Scientist: The target is a DUF3768 domain-containing protein from an uncultured Tateyamaria species, possibly just one domain of it.

Its sequence is: MPDKATQIIQDANDRFRRGEPGILGQIVLTLGIAGTLEETGGAPLDVIAIVQAFDTFTEDDGPYGTHEFGSFQFAGEACFWKIDLYDNRLECGSPEATDLSKTTRVLTIMLASEY

The starting binder, a nanobody, is: QVQLVESGGGLVQAGGSLRLSCAVSGRTSRVLQMGWFRQAPGKEREFVAGIGTSSGKTYVADSAKGRFTISRDNAKNSVYLQMDSLKPEDTALYYCAASLFYIIGLKISENFVDYWGQGTQVTVSS

Predicted starting complex, target first:
Amino acid sequence: MPDKATQIIQDANDRFRRGEPGILGQIVLTLGIAGTLEETGGAPLDVIAIVQAFDTFTEDDGPYGTHEFGSFQFAGEACFWKIDLYDNRLECGSPEATDLSKTTRVLTIMLASEY
Amino acid sequence: QVQLVESGGGLVQAGGSLRLSCAVSGRTSRVLQMGWFRQAPGKEREFVAGIGTSSGKTYVADSAKGRFTISRDNAKNSVYLQMDSLKPEDTALYYCAASLFYIIGLKISENFVDYWGQGTQVTVSS
Repeated sequence: MPDKATQIIQDANDRFRRGEPGILGQIVLTLGIAGTLEETGGAPLDVIAIVQAFDTFTEDDGPYGTHEFGSFQFAGEACFWKIDLYDNRLECGSPEATDLSKTTRVLTIMLASEY
Repeated sequence: QVQLVESGGGLVQAGGSLRLSCAVSGRTSRVLQMGWFRQAPGKEREFVAGIGTSSGKTYVADSAKGRFTISRDNAKNSVYLQMDSLKPEDTALYYCAASLFYIIGLKISENFVDYWGQGTQVTVSS
């Protein structure tokens, strides 16, 4: 059973991934994702929408229950998304992961081959 | 593997204009975003403007919005910062920056900058 800190982090990760306001962070796409979008005539929102709708968490997607990683398919390619929690200067890990005011998230969307 | 060379800095009176250029060479096909940062004496380096290298979409920081314009010329592998209505507060060392990531919103955080230029000085006299 996840403890309270894990549940707080999981909730913030889910809310950020789903695009809810009030959670500090950025979304970044790798070269592989950018290339796939160009080849298919797609836009960044196309892949972001799939990640926003993601709800199939398993033990293989992350051992700590924080909903910080997931695998999915996009345009026939195996892909990953990952959330990293940083301090607000993006210099090192968050000093307190349960404190939204001290934490800035980075959601990275990538090809599995880029991981 | 990517080299950035800035030019166009100099001394200008308040209210004047300058155009900064950044020549990009090397393995440029992997660069997904470019931008400009600046660092005034005694201050931290700050983001000024960003541009997507494929899309051409731009973002300009609030301090420069309406006065500065970022653009690119893919044939010349160059990115430009047109600076109009310059103020003494714009005095800084201006850096060209390149990222191998596409950052949604086009505001580049420093930890996503993979390559920096050496900077060009802009001095705005009152």

Where do they meet?

Colleague: Mainly along the target's strand Q26 to L29, the helix residues L31 and A34, and a loop carrying R89 and L90. The nanobody's CDR3 loop pairs with the strand, while CDR1 rests against the helix. Numbering is sequential along each chain, not an antibody scheme. All structures and outcomes here are computed, not measured.

Scientist: Call the best design so far the template. True or false: Y102→R with I104→L would boost its affinity.

Colleague: False; predicted affinity falls sharply. These CDR3 residues make backbone hydrogen bonds with the target's L29 and I27, respectively, and I104 nestles against its I27, L29 and I48. The variant has no reliable placement. A charge may suit this greasy patch poorly, but either swap could be responsible.

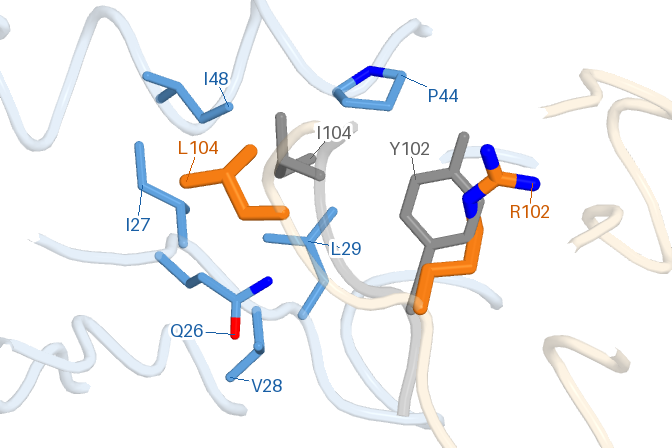
Y102→R and I104→L laid onto the template's pose near target I27, L29 and I48, with old side chains gray, new ones orange and target residues blue. Dashes in these pictures mark polar contacts in a single prediction; only those that persist from model to model count as bonds in the text.

Scientist: Does L32→G with I103→M leave binding unchanged?

Colleague: No, predicted binding drops steeply. In the template, CDR1's L32 touches the target's L31 and A34, and CDR3's I103 meets its V28. How the variant sits is uncertain. Glycine removes a hydrophobic side chain, a plausible cost, though methionine may contribute.

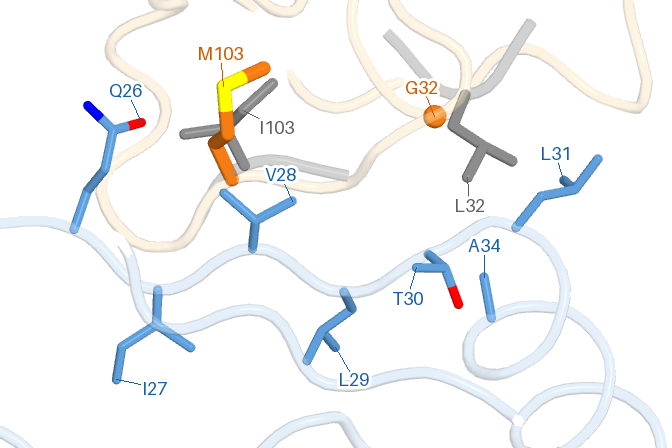
L32→G and I103→M near target V28, L31 and A34.

Scientist: I wonder whether L32→I with F112→Q makes a weaker binder.

Colleague: Yes, a far weaker one is predicted, with no dependable pose. CDR3's F112 ordinarily lies against the target's V28 and V106. Polar glutamine probably covers those valines poorly, while isoleucine changes the shape facing the helix.

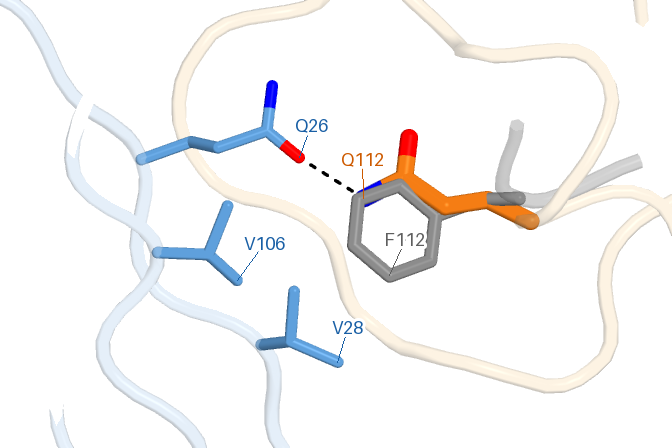
F112→Q near target Q26, V28 and V106.

Scientist: Consider L32→N with N111→D. Does it raise, lower or preserve binding?

Colleague: It greatly lowers predicted binding. The template's L32 meets the helix, and N111 in CDR3 leans on the target's L90. The variant cannot be placed confidently. Both swaps put more polar groups beside hydrophobic residues, which may be the trouble.

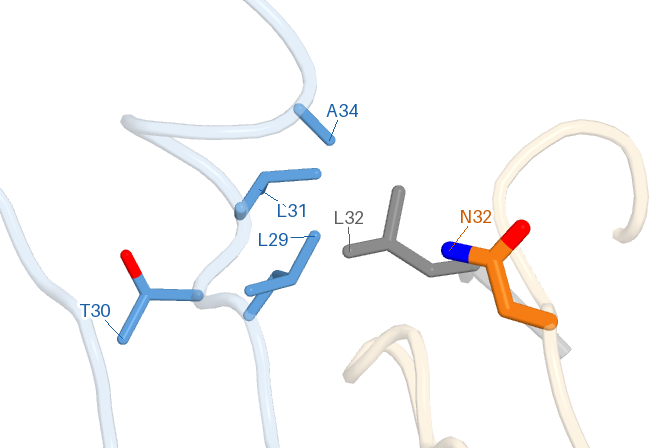
L32→N near target L31 and A34.

Scientist: Does N111→R make the binder stickier?

Colleague: Yes, it is predicted to be stickier, and this variant becomes the template. Arginine keeps asparagine's contact with the target's L90 and adds both packing and a hydrogen bond with its Y86. The longer side chain apparently spans the two, offering a carbon stem for packing and a polar tip for bonding.

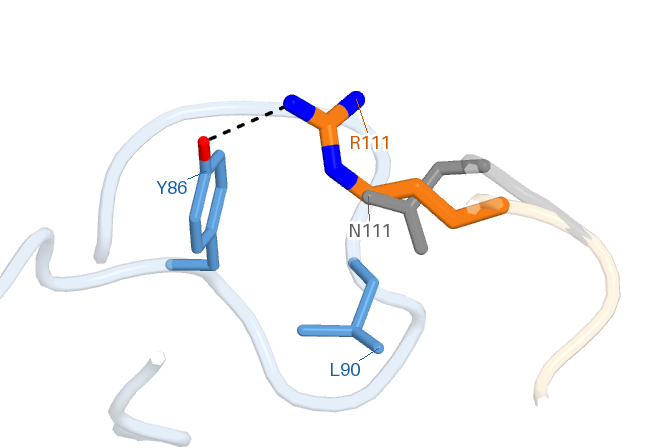
N111→R near target Y86 and L90.

Scientist: True or false: S29→R with Y102→Q would boost affinity.

Colleague: False; computed affinity goes far down, and the pose becomes uncertain. The binder's S29, in CDR1, has no consistent partner, whereas Y102 bonds to the strand and, in this template, touches the target's L29 and P44. Losing hydrophobic surface at 102 could explain it, but the added arginine cannot be excluded.

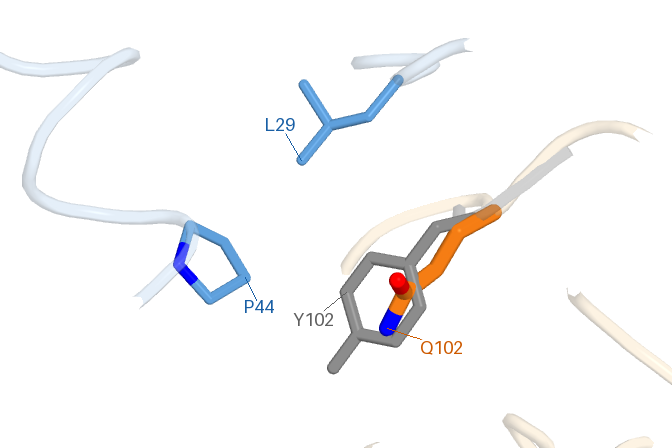
Y102→Q near target L29 and P44.

Scientist: Does L32→F leave binding unchanged?

Colleague: No, modelled binding is much weaker. Leucine fits against the target's L31 and A34, while phenylalanine yields no convincing arrangement. Since this swap comes alone, hydrophobicity is evidently not enough here; the ring may be too bulky.

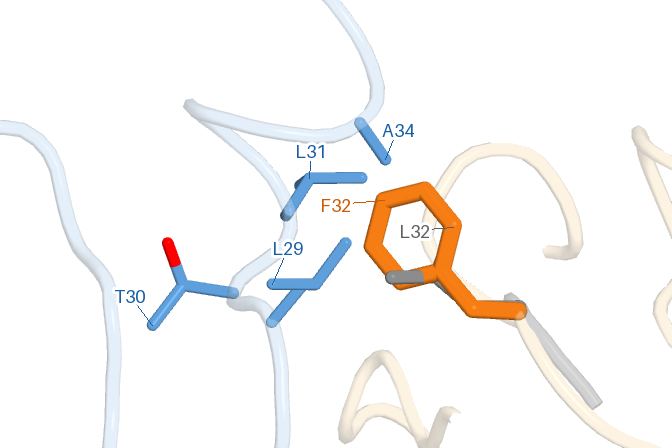
L32→F laid onto the template's pose near target L31 and A34.

Scientist: Might L32→I with L100→K make a weaker binder?

Colleague: Yes, much weaker in the prediction. Isoleucine still reaches the target's L31 and A34. In CDR3, L100 only grazes the target's L31, and lysine grazes T30 and L31. Meanwhile CDR1's R30 loses its contact with L31. Either the altered branching or the new positive charge might disturb that arginine.

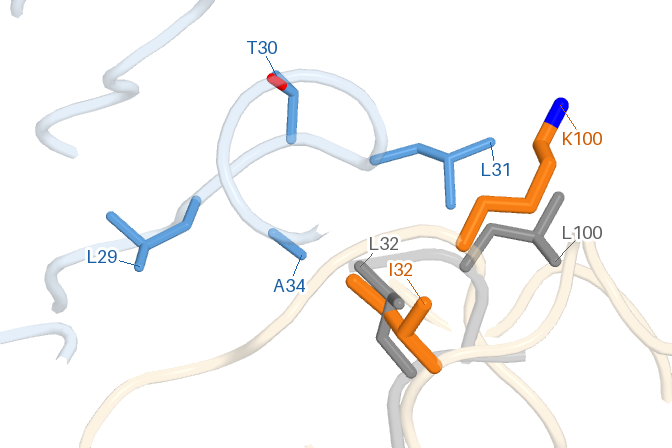
L32→I and L100→K near target T30, L31 and A34.

Scientist: Consider Y102→M with K107→R. Does it raise, lower or preserve binding?

Colleague: It raises predicted binding, so both CDR3 swaps join R111 in the template. Methionine keeps the backbone bond and packing with the target's L29, but gives up its P44. Arginine, like lysine, uses its backbone to hydrogen bond to the target's Q26. The framework's E44 also gains packing against its salt-bridge partner, target R89. These small differences don't reveal which swap helps.

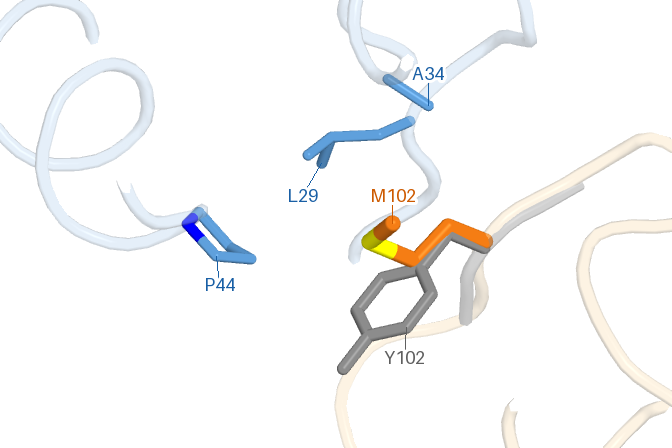
Y102→M near target L29, A34 and P44.

Scientist: Does R30→T make the binder stickier?

Colleague: No, it is expected to be far less sticky. R30 rests on the target's L31, and with threonine no trustworthy pose emerges. A short side chain that branches at the backbone may be unable to reproduce that contact.

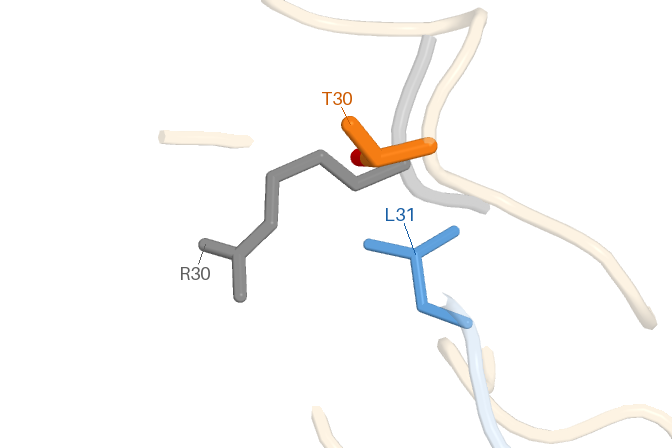
R30→T near target L31.

Scientist: True or false: F101→L with I104→L would boost affinity.

Colleague: False; predicted affinity plunges. In CDR3, position 101 still meets the target's V28 and T30, and 104 keeps its backbone bond and hydrophobic partners. The binder's I103 and F112 gain contacts with target V28 and L90, respectively, while E44 loses its packing against R89. The contacts don't explain so large a drop.

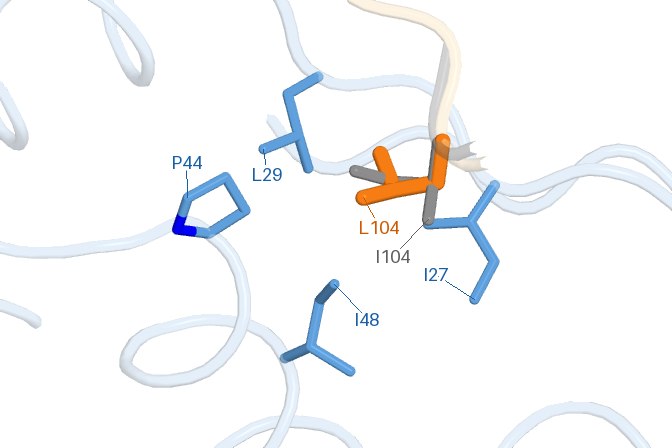
I104→L near target I27, L29, P44 and I48.

Scientist: Does M102→L with I104→L leave binding unchanged?

Colleague: No, computed binding falls a long way. Both leucines retain the strand bonds and packing partners, and only E44's packing against target R89 disappears. Every variant containing I104→L fares badly, suggesting that isoleucine's shape matters, though that swap never appears alone.

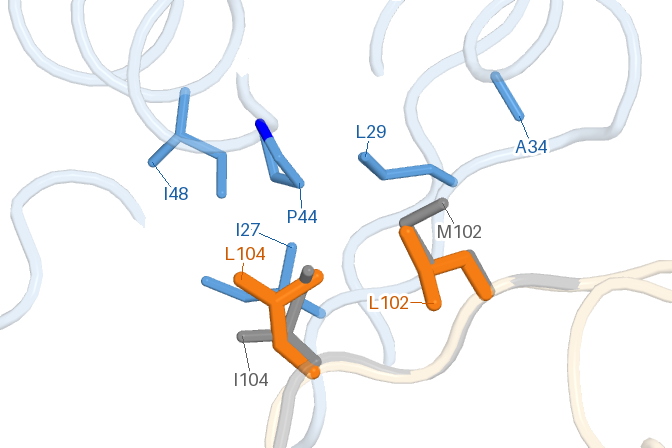
M102→L and I104→L near target I27, L29 and I48.

Scientist: Could you tell me whether L100→H makes a weaker binder?

Colleague: Not weaker, just about equivalent in predicted binding, so the template keeps leucine. Histidine, like leucine, merely brushes the target's L31, so there is probably little interaction to gain or lose.

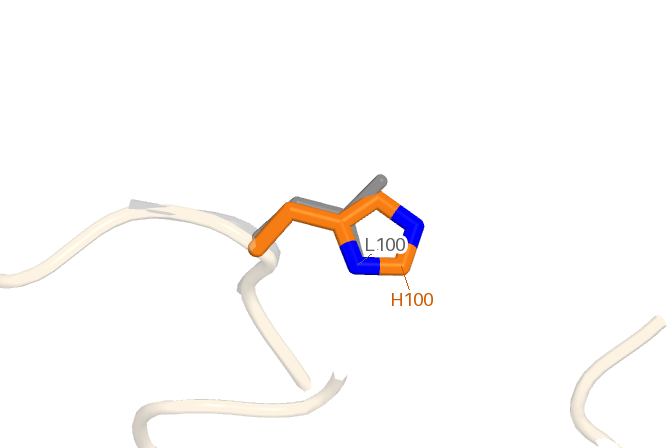
L100→H, with no target residue close enough to be drawn.

Scientist: Consider S109→N with F112→L. Does it raise, lower or preserve binding?

Colleague: It lowers predicted binding severely. Position 109 in CDR3 trades a hydrogen bond to the target's Q26 for contact with its L90. Where F112 covers target V28 and V106, leucine only skims Q26 and V28. The binder's I103 picks up V28, apparently too little compensation. Either loss could matter.

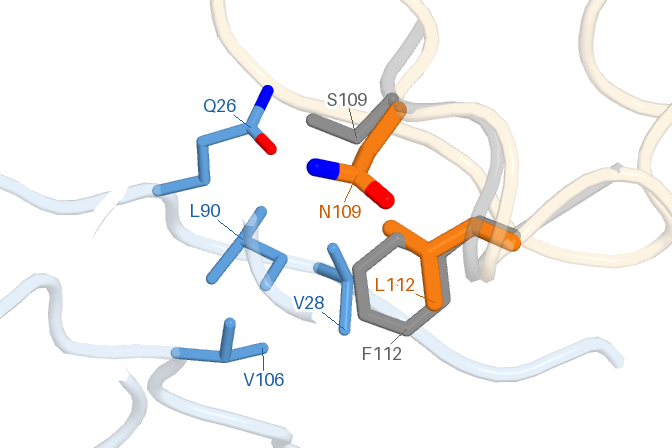
S109→N and F112→L near target Q26, V28, L90 and V106.

Scientist: Does R30→L make the binder stickier?

Colleague: No, far less sticky by prediction, and its placement is unreliable. Arginine's partner is the target's hydrophobic L31, yet leucine cannot stand in for it. Shape or polarity may count for more than greasiness here.

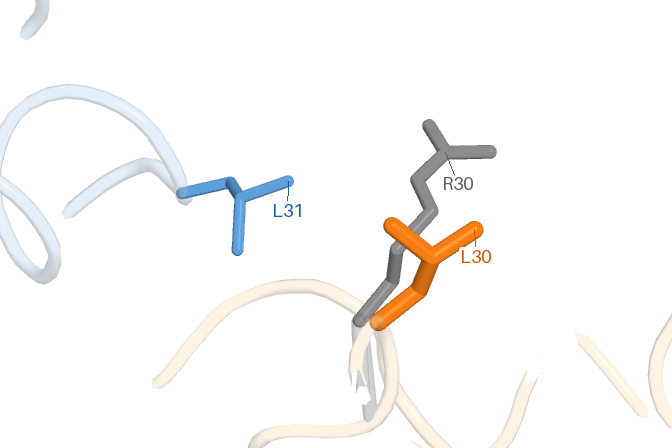
R30→L laid onto the template's pose near target L31.

Scientist: True or false: R30→N with F101→L would boost affinity.

Colleague: False; modelled affinity goes down. Asparagine maintains contact with the target's L31, and leucine with its V28 and T30. The binder's I103 gains V28, while E44 loses packing against R89. The loss is milder than with threonine or leucine at 30, hinting that asparagine is better tolerated, but the two swaps' effects cannot be separated.

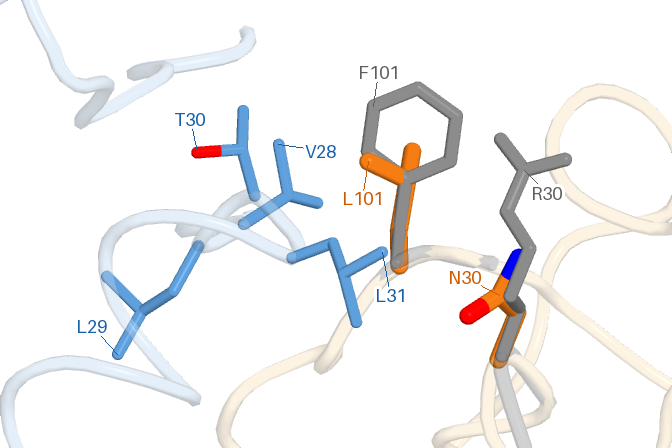
R30→N and F101→L near target V28, T30 and L31.

Scientist: Which design is best overall?

Colleague: The template carrying Y102→M, K107→R and N111→R. It is predicted to bind far better than the start, with a confidently modelled interface in which R111 also hydrogen bonds to the backbone of the target's L90.

Its sequence is: QVQLVESGGGLVQAGGSLRLSCAVSGRTSRVLQMGWFRQAPGKEREFVAGIGTSSGKTYVADSAKGRFTISRDNAKNSVYLQMDSLKPEDTALYYCAASLFMIIGLRISERFVDYWGQGTQVTVSS

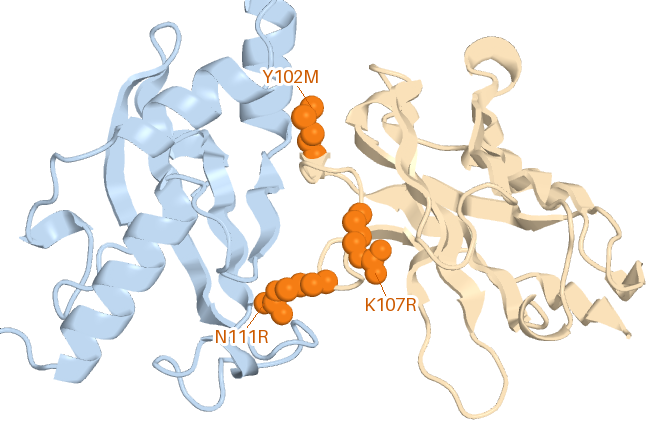
The whole final complex, with the target pale blue, the binder pale orange and the side chains changed from the start as orange spheres.

Scientist: So what does this target want from a binder?

Colleague: The predictions favor a CDR3 that pairs its backbone with the target's I27 and L29 and covers that strand with hydrophobic side chains: isoleucine at 104, phenylalanine at 101 and 112, and methionine at 102, supported only together with arginine at 107. Around that core, they favor serine at 109 bonding to target Q26, glutamate at 44 pairing with target R89, and arginine at 111 reaching target Y86 and L90, the one gain traced to a single swap. Against the helix, they favor arginine at 30 and leucine at 32.

They disfavor threonine or leucine at 30 and phenylalanine at 32. Paired swaps also warn, less conclusively, against arginine or glutamine at 102, other replacements at 32, leucine at 104, and removing the rings at 101 and 112. Even swaps that keep the same partners can cost predicted affinity, so shape seems to matter as well as chemistry.